Q: The target is a ParE-like toxin domain from a type II toxin-antitoxin system of Bacillota. Its sequence is: MMYKAVLLPRAEKQLRKLKDRGLIQEFRECLREICEQPSRKSKVGDLQGVWAHGFSYRGVSYRVAYFLDREKQTVYVIGLGSHEGFWEEIKRYLK

The starting binder is an antibody Fv: VH: QVQLVESGGGVVQPGRSLRLSCAASGFTFSEYNMHWVRQAPGKGLEWVAVMWFGDGSTDYVDSVKGRFTISRDNSKNTLYLQMNRLRAEDTAVYYCAREVFEFIEGEPIKAIYSIDVWGQGTTVTVSS VL: DIQMTQSPSSLSASVGDRVTITCRASQGISDWLGWYQQKPGKAPKRLIYAASYLQSGVPSRFSGSGSGTEFTLTISSVQPEDFVTYYCLQNLSTPLTFGGGTKVEIK

Where do they meet?

A: On a largely helical surface, where the target's basic R16, K17, K19, R21 and R28 lie alongside nonpolar L7, L15, I24 and L31. All structures and outcomes here are computed predictions, with no binding measurements behind them. Binder residues carry H: or L: for the heavy or light chain, numbered sequentially along each, and target residues have no prefix. Each design is compared with the parent, the best one so far.

Q: Does H:I109L/L:D31L disrupt association with the target?

A: Yes, predicted association is severely disrupted. In the parent, H:I109 in CDR-H3 rests against L31, and L:D31 in CDR-L1 forms a salt bridge with R28. The variant has no reliable placement. Losing the charge pair may matter, but neither replacement is isolated.

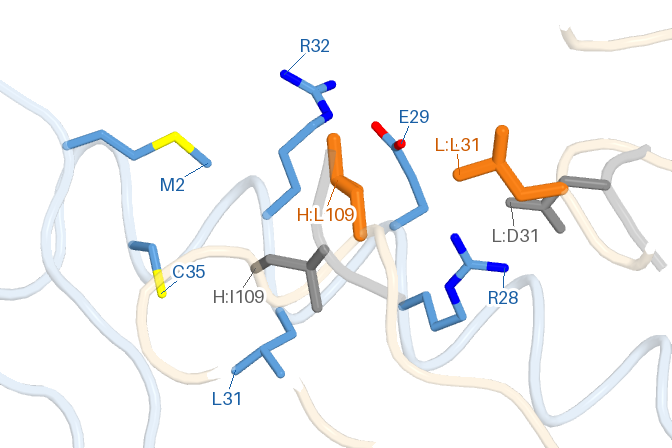
H:I109L/L:D31L near R28, L31 and R32, with old side chains gray, new ones orange and target residues blue. Throughout, dashed lines are the polar contacts of just the one model drawn; some don't hold up in repeat predictions, and the text doesn't count them.

Q: Is binding preserved, improved or reduced following H:K110E?

A: Preserved, in the model. Either side chain at this CDR-H3 position only grazes R28. Elsewhere, L:S30 gains a hydrogen bond to Q25, while H:F101 loses contact with L7, and H:F103 with A5 and L31. The parent stays.

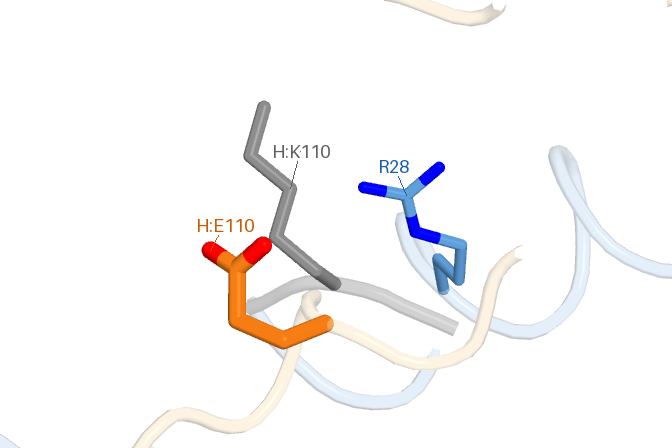
H:K110E beside target R28.

Q: If we swap in H:Y32Q/L:S30L, does the binder hold on any differently?

A: Yes, it is predicted to lose much of its hold. Position H:32 in CDR-H1 brushes R16 before and after, and in CDR-L1 the new leucine lies against Q25, which L:S30 hardly reaches. These contacts don't explain the loss, and the pair is dropped.

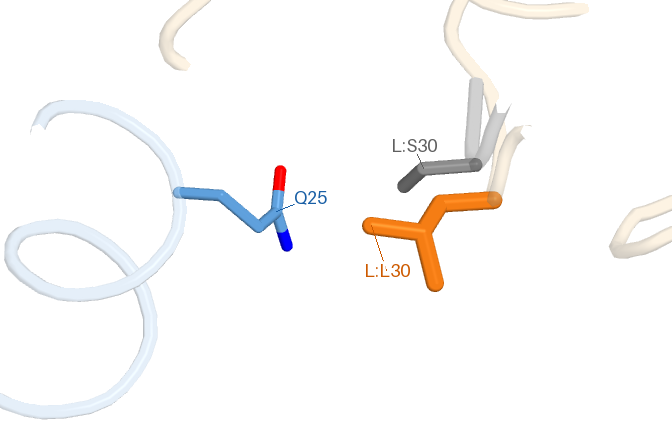
L:S30L beside target Q25.

Q: What consequence does H:E31D/H:E99D have for binding?

A: Predicted binding becomes weaker, so neither is kept. Both replacements shorten an acidic side chain by one carbon. In CDR-H1, H:E31's backbone hydrogen bond to R16 disappears, while in CDR-H3, H:D99 retains the salt bridge with R21. Shorter reach at either position could be responsible.

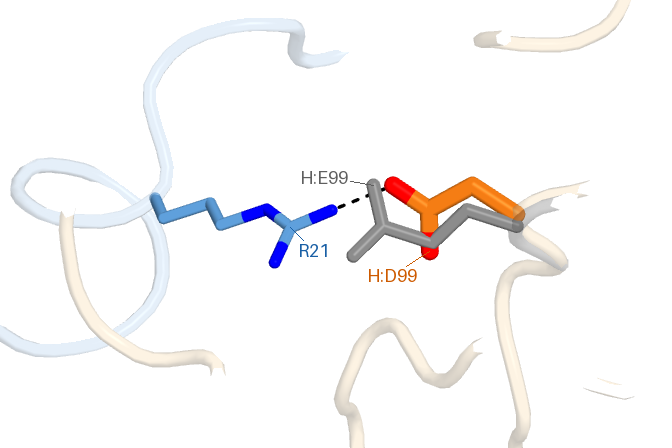
H:E99D beside target R21, with the old binder laid onto the new pose.

Q: Does H:G54Y bind more tightly than the parent?

A: Yes, it is modelled to bind more tightly. Glycine at this CDR-H2 position makes no lasting contact, whereas tyrosine settles against K17. Lysine's long hydrocarbon stem suits an aromatic ring, so the added packing probably explains the gain. This design becomes the parent.

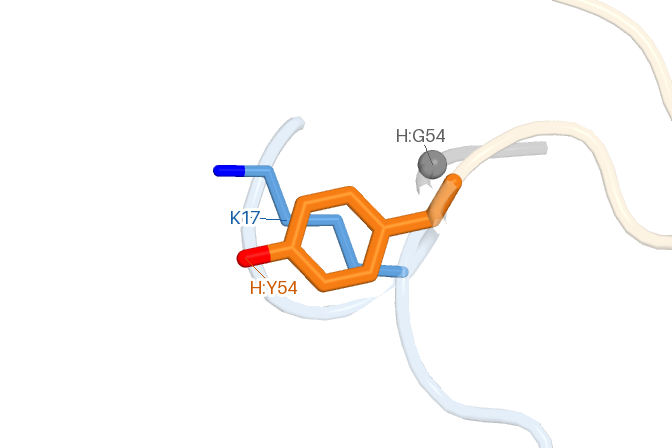
H:G54Y beside target K17.

Q: Which bin does H:E99Y/H:Y113Q belong in: stronger binder, weaker binder or no change?

A: A far weaker binder by prediction, so it is set aside. In the parent's CDR-H3, H:E99 pairs with R21, while H:Y113 hydrogen-bonds to the R16 backbone and lies against R16, R21 and I24. The variant cannot be placed with confidence. Both replacements alter partners of R21, and this design cannot separate their effects.

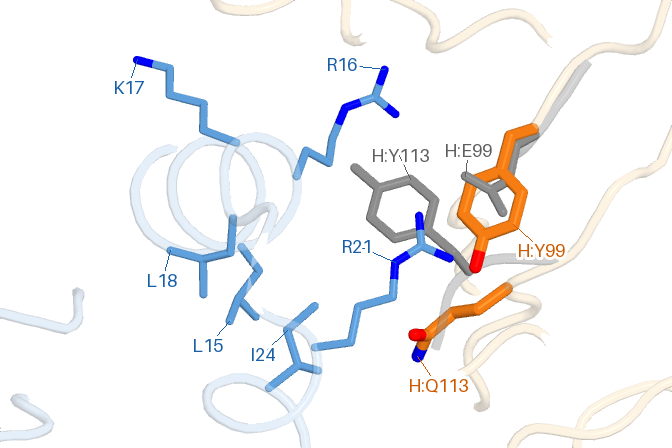
H:E99Y/H:Y113Q laid onto the parent's pose, near target R16, R21 and I24.

Q: Does H:Y113K/L:N91V disrupt association?

A: Yes, computed association is badly disrupted, and the parent stands. The replacements remove the H:Y113 ring and change L:N91 in CDR-L3, which makes a backbone hydrogen bond to R21. No trustworthy pose emerges. A lysine near R16 and R21 may be repelled, though the valine could also contribute.

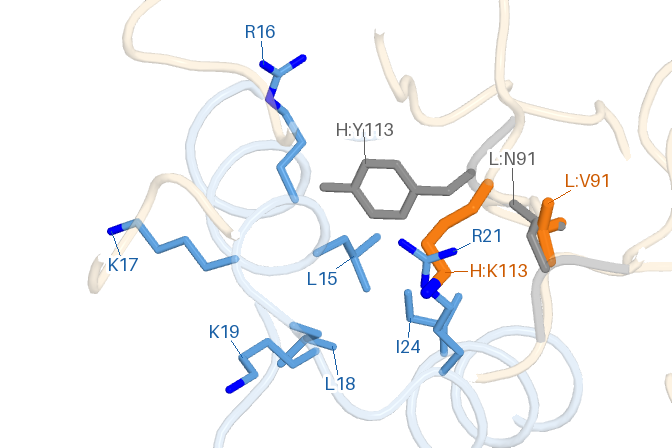
H:Y113K/L:N91V laid onto the parent's pose, near target R16, K19 and R21.

Q: Is binding preserved, improved or reduced with H:Y113Q/L:N91D?

A: It is predicted to be preserved. H:Q113 still meets R21 but gives up R16 and I24, and L:D91 keeps the backbone bond to R21. H:S57 picks up contact with K19, and L:S30 a hydrogen bond to Q25. The tyrosine is thus replaceable in this pairing, perhaps because an extra acid near R21 compensates. The parent is unchanged.

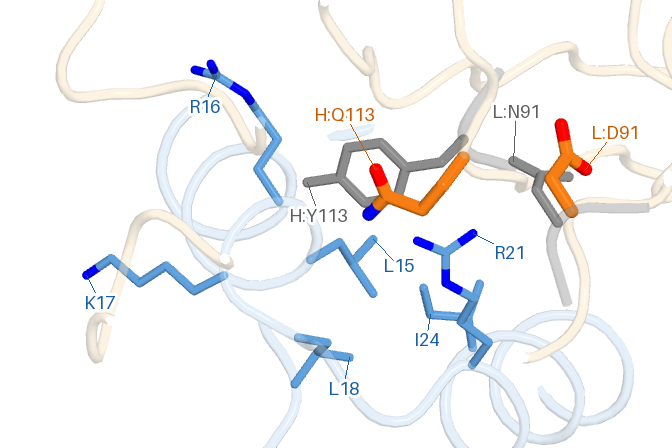
H:Y113Q/L:N91D near target R16, R21 and I24.

Q: With L:L92F/L:L96F swapped in, does the binder hold on differently?

A: Yes, it is expected to hold on better. In CDR-L3, L:F92 covers G22 as well as the R21 that leucine already meets, and L:F96 just reaches R21 from a position with no steady contact before. H:W52 also closes against R21, and L:S30 hydrogen-bonds to Q25. A fuller aromatic enclosure of the arginine may be the reason, though neither replacement earns the credit alone. Both are carried forward.

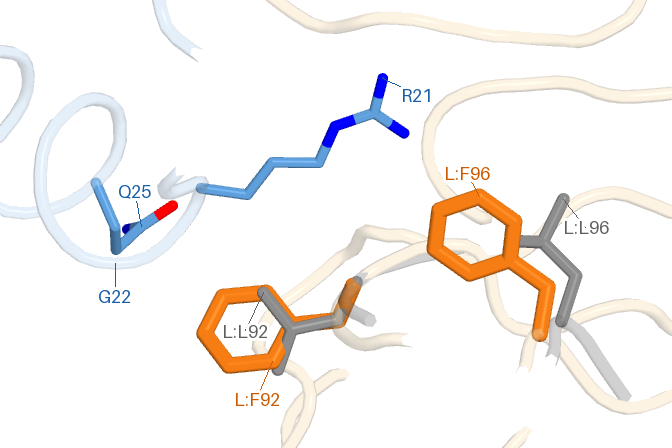
L:L92F/L:L96F near target R21, G22 and Q25.

Q: What does H:W52Y do to binding?

A: Predicted binding is essentially unchanged. Tryptophan in CDR-H2 contacts K19 and R21, and the smaller tyrosine keeps only K19, suggesting that this particular R21 contact is dispensable. Tryptophan stays.

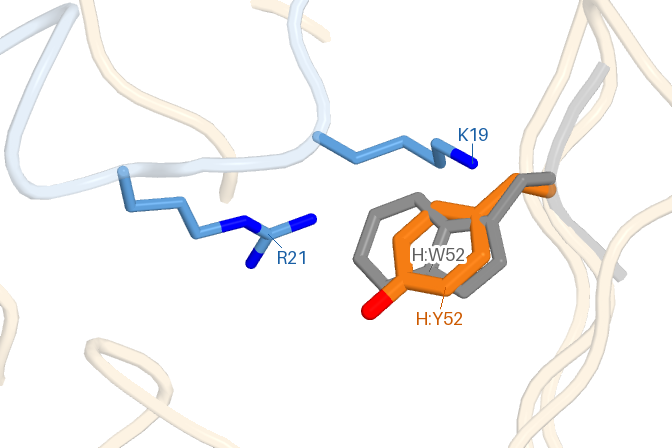
H:W52Y beside target K19 and R21.

Q: Does H:E99Y alone bind more tightly than the parent?

A: No, far less tightly in the model, and it is discarded. The salt bridge with R21 vanishes, tyrosine finds no stable contact, and H:K110 comes away from R28. An acid facing R21 appears important, which could also account for the earlier H:E99Y/H:Y113Q result.

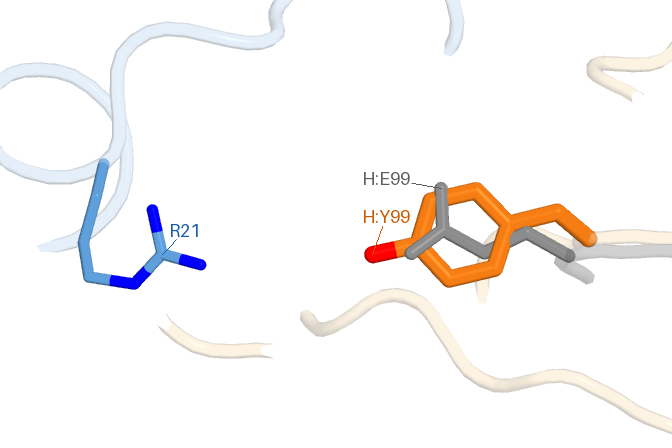
H:E99Y beside target R21.

Q: How would you sort H:I109T: stronger, weaker or no change?

A: No change is predicted. Isoleucine in this parent sits against A5 and L31, and threonine does too. Its similarly branched shape seems to be enough despite the polar hydroxyl. The parent keeps isoleucine.

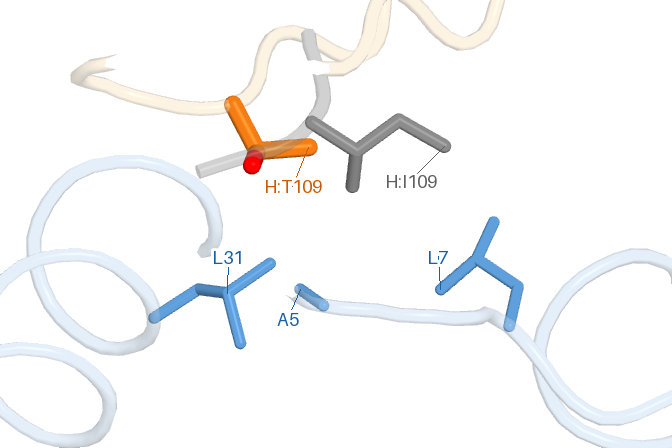
H:I109T near target A5, L7 and L31.

Q: Is association disrupted by L:W32D/L:F96R?

A: Yes, severely, according to the prediction. L:W32 in CDR-L1 lies against R21 and I24 and hydrogen-bonds to Q25, while L:F96 skims R21. The variant has no dependable pose. Removing the broad ring, bringing a positive charge near R21, or both could be the cause. Neither replacement is retained.

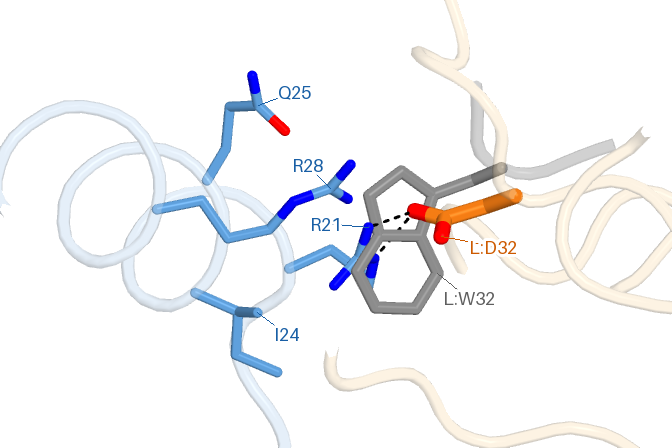
L:W32D near target R21, I24, Q25 and R28.

Q: Does H:F53Y/L:F92Y leave binding preserved, improved or reduced?

A: Preserved, as modelled. In CDR-H2, H:Y53 keeps the contact with R16 but loses K17, while L:Y92 still covers R21 and G22. Both rings survive and the added hydroxyls bring no evident benefit, so the phenylalanines remain.

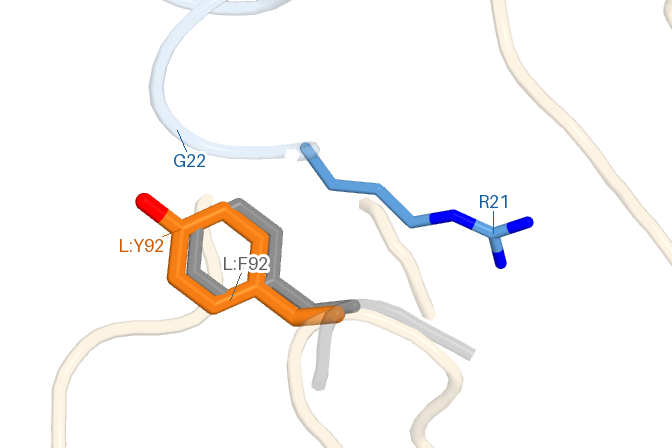
L:F92Y beside target R21 and G22.

Q: If H:K110E goes into the current parent, is the hold any different?

A: Not really; the predicted hold is the same as before. Here H:K110 presses against the like-charged R28, and glutamate turns that into a salt bridge. The chemistry looks favorable, and the contacts don't explain why no gain follows. Lysine stays.

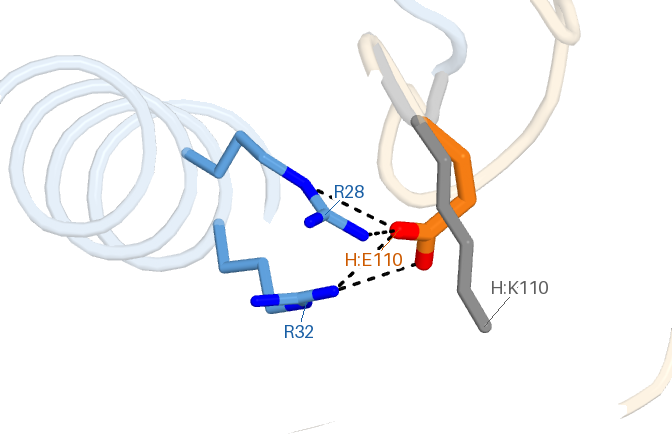
H:K110E near target R28 and R32.

Q: What is the consequence of H:A111F?

A: None to speak of in computed binding. Alanine in CDR-H3 only brushes L15, I24 and R28. Phenylalanine packs against all of them plus L7 and F27, and adds a backbone hydrogen bond to R28. There is apparently room for a ring, but the extra contact brings no advantage, and it isn't adopted.

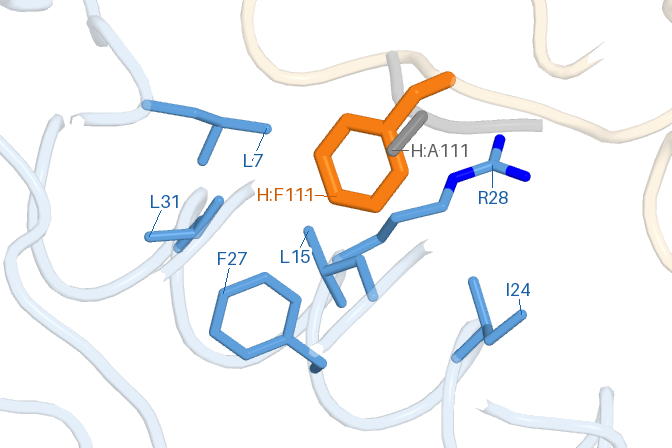
H:A111F among target L7, L15, I24, F27 and R28.

Q: Does H:E107Q bind more tightly than the parent?

A: No, it is expected to bind about as tightly. Both residues at this CDR-H3 position rest on M2, and glutamine adds a hydrogen bond to the Y3 backbone. The negative charge seems unnecessary here. The parent remains.

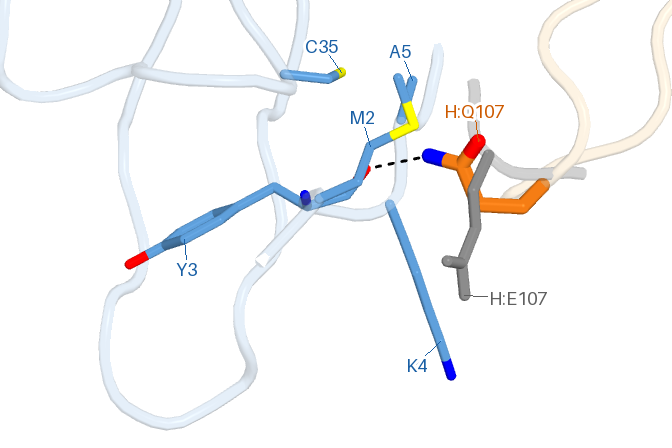
H:E107Q near target M2 and Y3.

Q: Where does L:Y53T/L:S93R fall: stronger binder, weaker binder or no change?

A: A stronger binder by prediction, and both replacements are kept. Position L:53 in CDR-L2 has no steady contact before or after. In CDR-L3, L:S93 has none either, and its arginine replacement lies near R58, where like charges would ordinarily repel. H:P108 gains contact with A5, so the effect may be indirect, but the contacts offer no clear explanation.

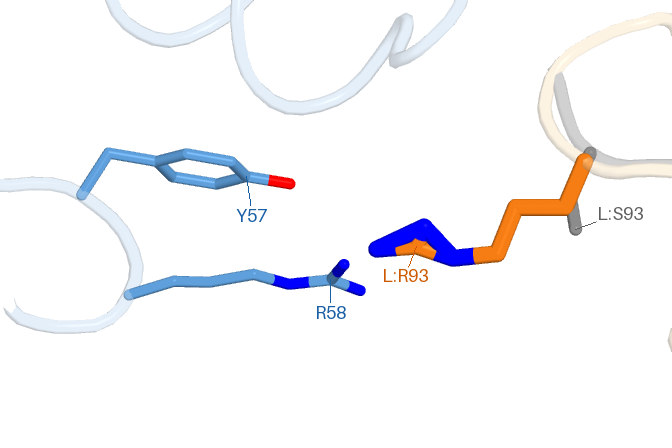
L:S93R near target Y57 and R58.

Q: Which design is best overall?

A: The one carrying H:G54Y/L:Y53T/L:L92F/L:S93R/L:L96F. It is predicted to bind far better than the start, with a confidently modelled interface. Its sequence is: VH: QVQLVESGGGVVQPGRSLRLSCAASGFTFSEYNMHWVRQAPGKGLEWVAVMWFYDGSTDYVDSVKGRFTISRDNSKNTLYLQMNRLRAEDTAVYYCAREVFEFIEGEPIKAIYSIDVWGQGTTVTVSS VL: DIQMTQSPSSLSASVGDRVTITCRASQGISDWLGWYQQKPGKAPKRLIYAASTLQSGVPSRFSGSGSGTEFTLTISSVQPEDFVTYYCLQNFRTPFTFGGGTKVEIK

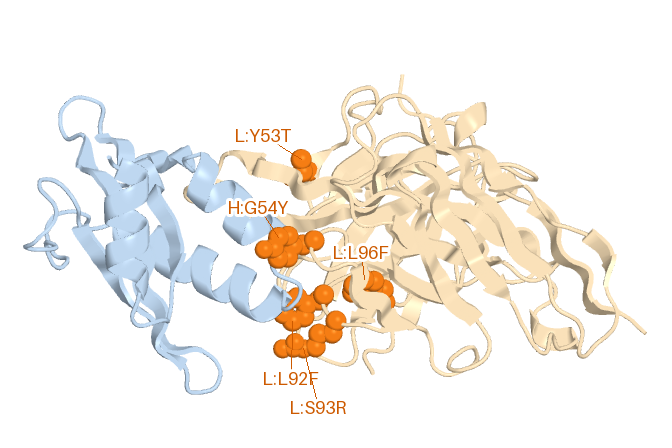
The whole final complex, with the target pale blue, the binder pale orange and side chains that differ from the start as orange spheres.

Q: What does this target want from a binder?

A: The predictions favor acids and aromatic rings around its basic side chains. R21 is central, with a salt bridge from H:E99, a backbone hydrogen bond from L:N91, and the rings of H:W52, H:Y113, L:W32 and L:F92 around it. H:D55 pairs with K19 and L:D31 with R28. A ring at H:54 against K17 is the one gain traced to a single replacement; the phenylalanines at L:92 and L:96 help as a pair, as does L:Y53T/L:S93R. Across the nonpolar patch, H:F101 covers L15, H:F103 covers L7, and H:P108 reaches M2, A5 and L31, though none of these binder positions is varied.

The models tolerate tyrosine for several other rings, and the single replacements at H:107, H:109, H:110 and H:111, without rewarding added contacts there. They argue against trading the H:E99 acid for a ring. With less certainty, because the evidence comes from paired replacements, they also disfavor shortening H:E31 and H:E99 together, combining H:Y32Q with L:S30L, removing the L:D31 acid or the L:W32 ring, and placing positive charge beside R21.